Researcher: What is the target, and where does the binder sit?

Modeller: It is a putative 5'(3')-deoxyribonucleotidase from Bacillales. The site, near its C-terminus, includes a helix, a strand and neighbouring loops. All structures and binding changes here are computed, not measured.

Researcher: The target sequence is: MKRIAIDMDEVMADTVATHLEWYNRDYHDNLHLTDLHGTTLIQLRPERIREIESYYDKENFFRELKVIEHSQEVIRELSQFYEIFITTAAMEVPASFKAKYEWLLEHFSFLDQMNFVFCGNKSVIHADYLIDDNVKQLDRFRGQGILYTASHNIFETGYVRVNNWHEVREFFVDKERLLDGMDIEREVK

The starting 63-residue minibinder is: GMIARLLESGNIRVTITDDEATYVFEEPGTEEPDDDEAIEAGDKAFNQYWTLRKARRAAKAAQ

How do they meet?

Modeller: The binder's third strand pairs with target E185, while its helix lays F46 and W50 against target F171, with salt bridges nearby. Each trial alters the best design so far, the working design.

Researcher: Would G42→W with R57→S, both in the binder's helix, count as affinity-maturing?

Modeller: No, predicted affinity stays about flat, so neither is kept. G42 only grazes target L179, whereas tryptophan rests against target K175, L178, L179 and M182. Two backbone hydrogen bonds to target D183 also appear, but serine gives up the salt bridge to target E170. Gains and losses may cancel.

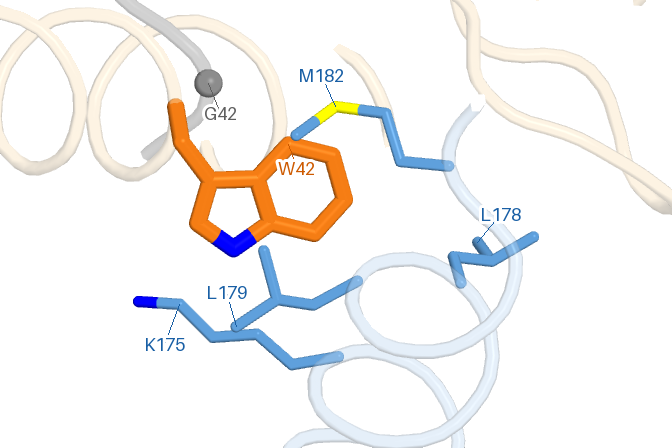
G42→W beside target K175, L178, L179 and M182, with the old side chain gray, the new one orange and target residues blue. Only one of the repeated predictions is pictured each time, with dashes for its possible hydrogen bonds; only those that persist from model to model count as bonds in the text.

Researcher: How does A21→I with E27→K, in the third strand, stack up against the working design?

Modeller: Roughly level in predicted binding, so the starting design stays. Alanine touches target M182, while isoleucine meets target L178 and L179, apparently trading one hydrophobic contact for another. Binder position 27 has no lasting contact with either charge.

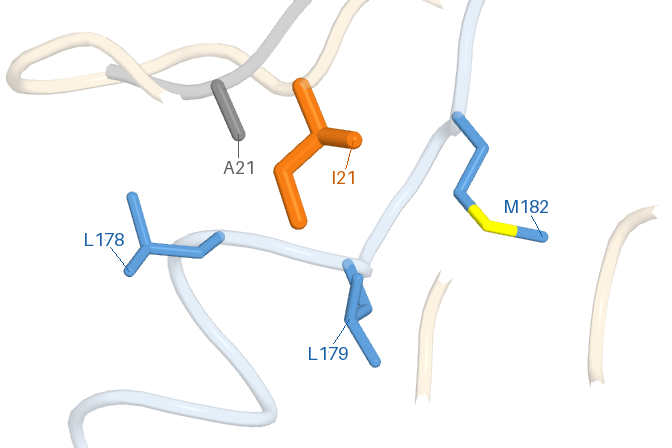
A21→I with target L178, L179 and M182.

Researcher: What is the net effect of R5→K in the first strand and Y23→M in the third?

Modeller: A large predicted gain in binding, and both are carried forward. Position 5 has no steady contact before or after. Y23 lies against target L179, M182 and I184; methionine keeps only M182 of these, retains the backbone hydrogen bond to target E185 and adds one to D183. Binder A21 also bonds to that aspartate's backbone, and binder R13 forms a salt bridge with target E187.

A slimmer, flexible side chain may let the strands settle together. But the mutations come as a pair, and the same D183 bonds bring no net gain in the first trial, so the explanation is incomplete.

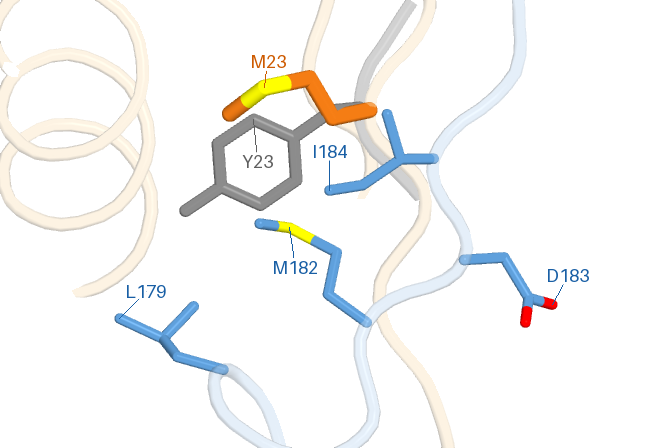
Y23→M with target L179, M182, D183 and I184.

Researcher: Would you expect M23→K, with Y49→S in the helix, to help the binder engage?

Modeller: No, they should hinder it badly, and both are dropped. No reliable bound arrangement emerges. In the working design, M23 touches target M182 and Y49 touches target L178. Lysine would put charge against a hydrophobic patch, and serine would cover little of the leucine, so either could be responsible.

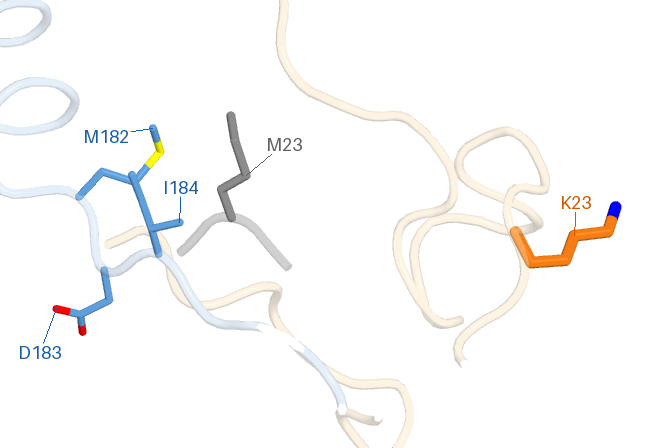
M23→K laid onto the earlier pose, with target M182, D183 and I184.

Researcher: Say what E20→G in a loop and N47→F in the helix do to the interaction.

Modeller: They are predicted to loosen it greatly, leaving the binder's placement uncertain, and are discarded. Removing E20 could ease repulsion from target D183, though glycine also makes a loop floppier. N47 hydrogen-bonds to target Q144 and rests on V160; phenylalanine cannot make that bond and may be too bulky.

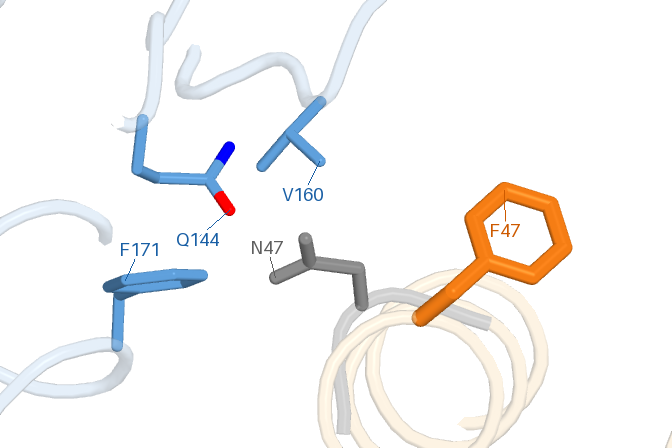
N47→F laid onto the earlier pose, with target Q144, V160 and F171.

Researcher: Would V24→A in the third strand with F46→N in the helix mature affinity?

Modeller: No, predicted affinity erodes sharply, with no dependable pose, so neither stays. V24 touches target E187, and F46 nestles among target F171, D174 and K175. Both mutations remove nonpolar surface, and a small polar amide is probably a poor substitute for a ring beside the target's phenylalanine.

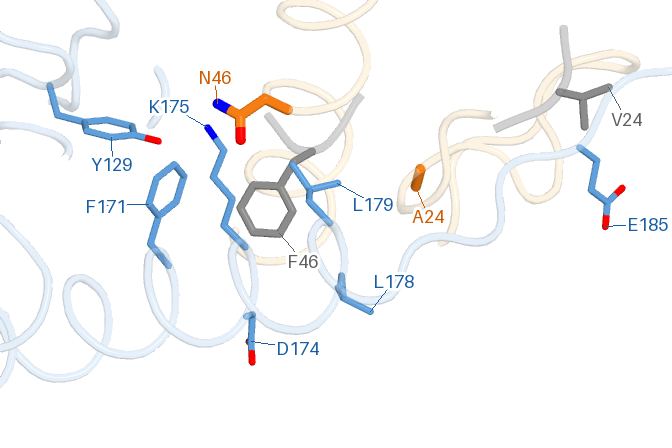
F46→N and V24→A laid onto the earlier pose, with target Y129, F171, D174, K175, L178, L179 and E185.

Researcher: How does R13→P in the second strand, with D19→E in a loop, compare with the working design?

Modeller: Far behind in predicted binding, and it is set aside without a convincing pose. Proline cannot replace R13's salt bridge to target E187 and, lacking a backbone NH, may disrupt the binder's sheet. D19 only brushes target R177 and L178, and glutamate keeps its charge, so proline seems the likelier cause.

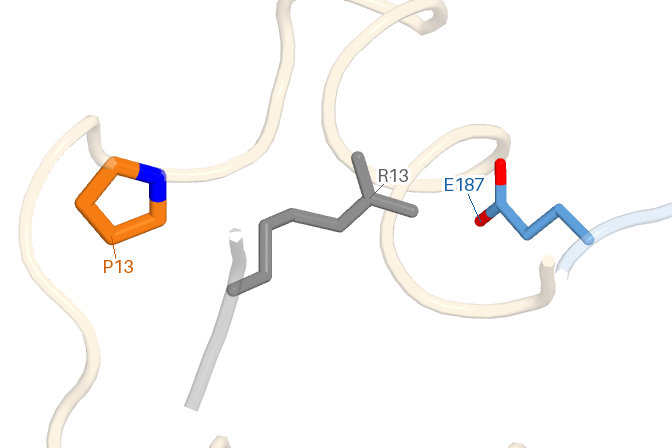
R13→P laid onto the earlier pose, with target E187.

Researcher: What is the net effect of M23→Y with the loop mutation E32→A?

Modeller: A predicted loss in binding, so M23 and E32 remain. Tyrosine regains contact with target I184 but loses the backbone bond to D183. E32 lies along target R186 and forms a salt bridge with it, whereas alanine hardly reaches it. A new contact between binder P28 and target K189 apparently does not compensate. This fits a preference for methionine, though the lost charge pair could also explain it.

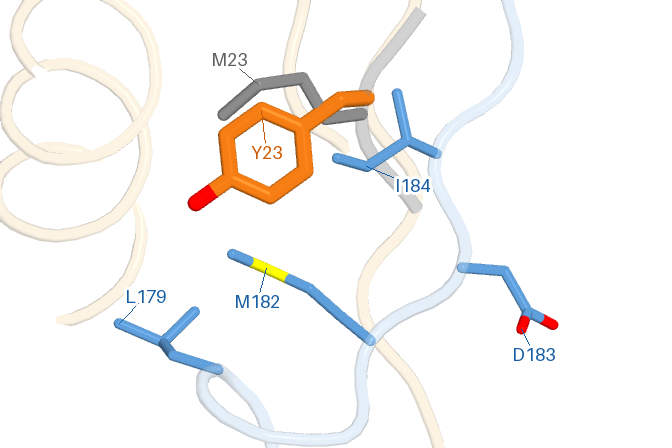
M23→Y with target L179, M182, D183 and I184.

Researcher: Would you expect G42→L and R53→P, both in the helix, to help engagement?

Modeller: No, they should hinder it severely, and neither is adopted. The binder cannot be placed with confidence. Leucine adds bulk where glycine skims target L179, although the earlier variant with tryptophan there holds level. Suspicion falls more on proline, which removes R53's salt bridges to target E170 and D174 and tends to break helices.

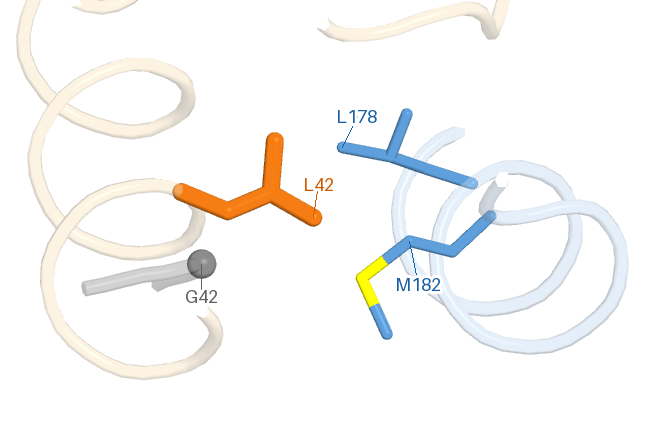
G42→L with target L178 and M182.

Researcher: Say what I16→Q in the second strand and D43→L in the helix do to the interaction.

Modeller: They loosen the modelled interaction greatly, with no trustworthy pose, and are dropped. Leucine cannot keep D43's salt bridge to target K175. I16 makes only glancing contact with target L178 and L179, but a polar glutamine might unsettle the binder's own packing. The two effects cannot be separated.

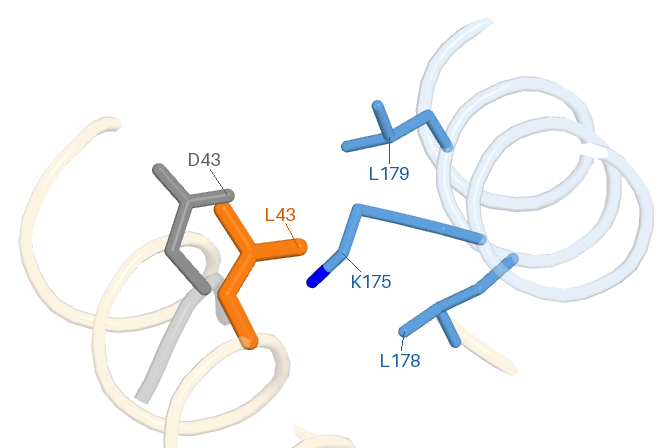
D43→L with target K175, L178 and L179.

Researcher: Would A21→V in the third strand with R57→P in the helix be affinity-maturing?

Modeller: No, predicted affinity falls steeply, and the working design stands. Valine keeps alanine's contacts with target M182 and D183 and adds L178 and L179. Proline, however, loses the salt bridge to target E170, and binder W50 parts from target V162. The earlier serine variant loses that bridge too yet stays level, so helix distortion is a plausible cause, though the accompanying mutations differ.

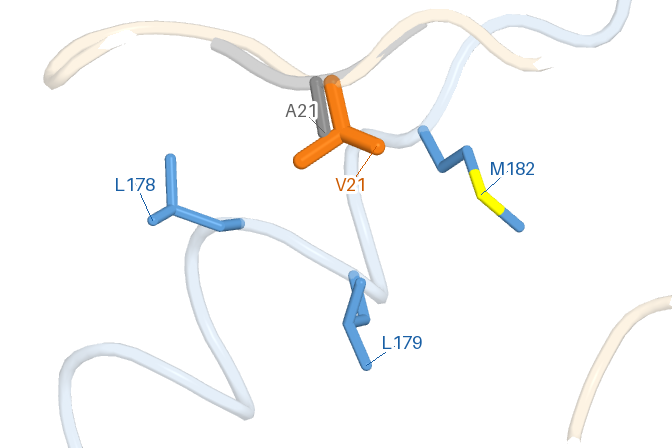
A21→V with target L178, L179 and M182.

Researcher: How does I3→T with L6→F, in the first strand, stack up?

Modeller: Ahead in predicted binding, and it becomes the working design. Neither I3 nor L6 has a steady contact, but the pose now shifts and the first strand pairs with the target's strand. T3 lies against target D183 and E185. F6 rests on target I184 and R186 and makes backbone hydrogen bonds with E185 and E187. Binder M2 gains target L178, L179 and M182.

Binder R13 loses its bridge to target E187 and binder D18 its hydrogen bond to target R177, while binder E20 escapes the like charge of target D183. Threonine plausibly suits its acidic neighbours, and the ring suits isoleucine and arginine's long side chain, but neither mutation earns sole credit.

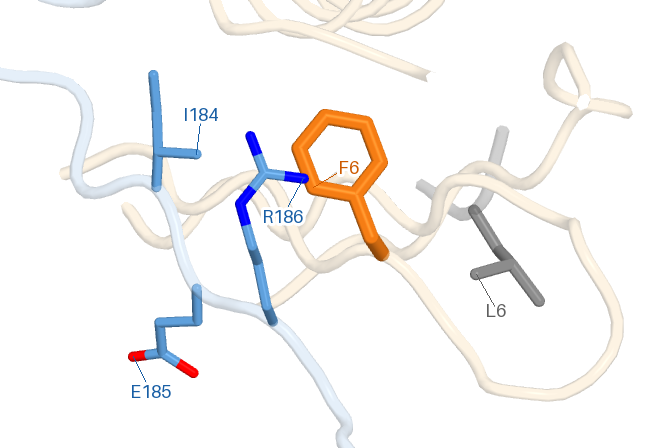
L6→F with target I184, E185 and R186, the old binder laid onto the new pose.

Researcher: What is the net effect of D35→R and I39→E in the helix?

Modeller: Essentially none on predicted binding, so neither is kept. Arginine still touches target I184 but lacks D35's salt bridge to target R186. Glutamate touches target M182 as isoleucine does, perhaps through its methylene groups. The contacts don't explain why losing the bridge costs so little.

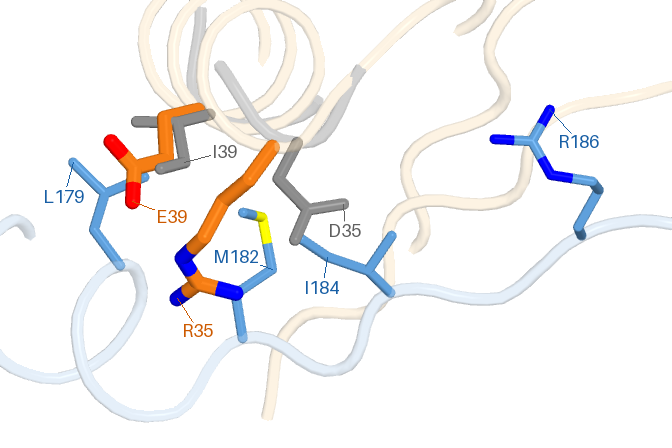
D35→R and I39→E with target L179, M182, I184 and R186.

Researcher: Would you expect D43→S and N47→D, also in the helix, to help?

Modeller: No, they should hinder engagement greatly, and both are rejected. Serine exchanges the salt bridge to target K175 for a hydrogen bond to target E77. Aspartate loses N47's contacts with target Q144 and V160, perhaps because it adds charge and lacks the amide's hydrogen-bond donor. Binder W50 also loses target V162, and binder R57 loses target E170, suggesting a poorly seated helix.

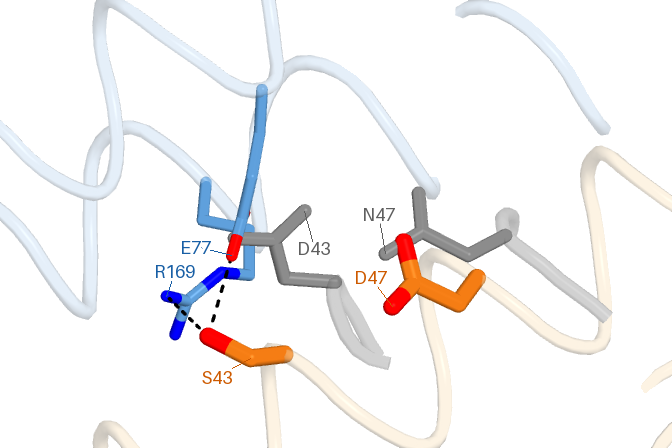
N47→D and D43→S with target E77 and R169, the old binder laid onto the new pose.

Researcher: Say what D34→E, in the loop before the helix, and I39→E do to the interaction.

Modeller: They are predicted to loosen it greatly and are not kept. Position 34 loses its faint contact with target R186. The pose shifts, and position 39 leaves target M182 for a salt bridge with target K2. Binder Y49 gains target L178, but binder M2 loses target L178, L179 and M182, which probably matters more. Since I39→E also appears in a level variant, its effect may depend on its partner, or D34→E may be responsible.

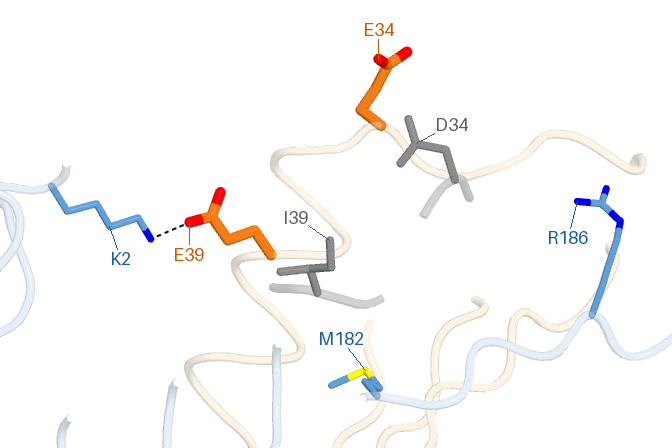
I39→E and D34→E with target K2, M182 and R186.

Researcher: Which design is best overall?

Modeller: The one carrying I3→T, R5→K, L6→F and Y23→M. It is predicted to bind far better than the start, with a confidently modelled interface.

Its sequence is: GMTAKFLESGNIRVTITDDEATMVFEEPGTEEPDDDEAIEAGDKAFNQYWTLRKARRAAKAAQ

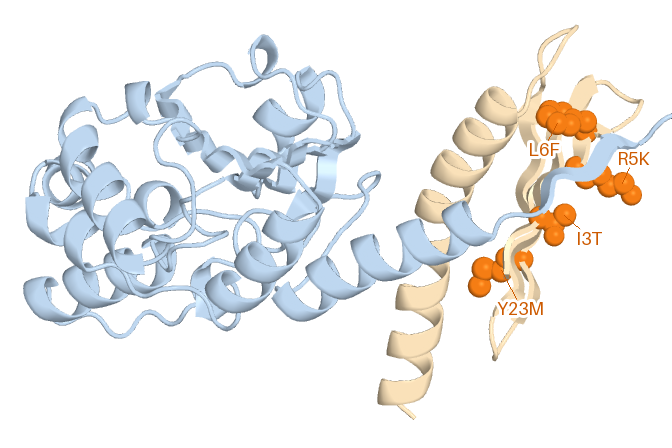
The final complex, with the target pale blue, the binder pale orange and side chains that differ from the start as orange spheres.

Researcher: What does this target want from a binder?

Modeller: The predictions favor a strand whose backbone pairs with target D183, E185 and E187, here through binder M2, A4 and F6. They favor hydrophobic cover alongside it: binder M2 on target L178, L179 and M182, binder I39 on that same methionine, and an aromatic F6 on target I184 and R186. Polar T3 and basic K5 face the target strand's acids.

On the binder's helix, they favor aromatic F46 and W50 around target F171, acidic D43 opposite target K175, the amide of N47 at target Q144, and basic R53, K54 and R57 facing target E167, E170 and D174.

Because the mutations come in pairs, individual preferences remain inferences. Still, the predictions argue against prolines in the helix or sheet, small polar replacements for contacting aromatics, and giving up the polar pairings at binder positions 43 and 47. Extra bulk at binder positions 21 or 42 brings no predicted gain in any combination tried.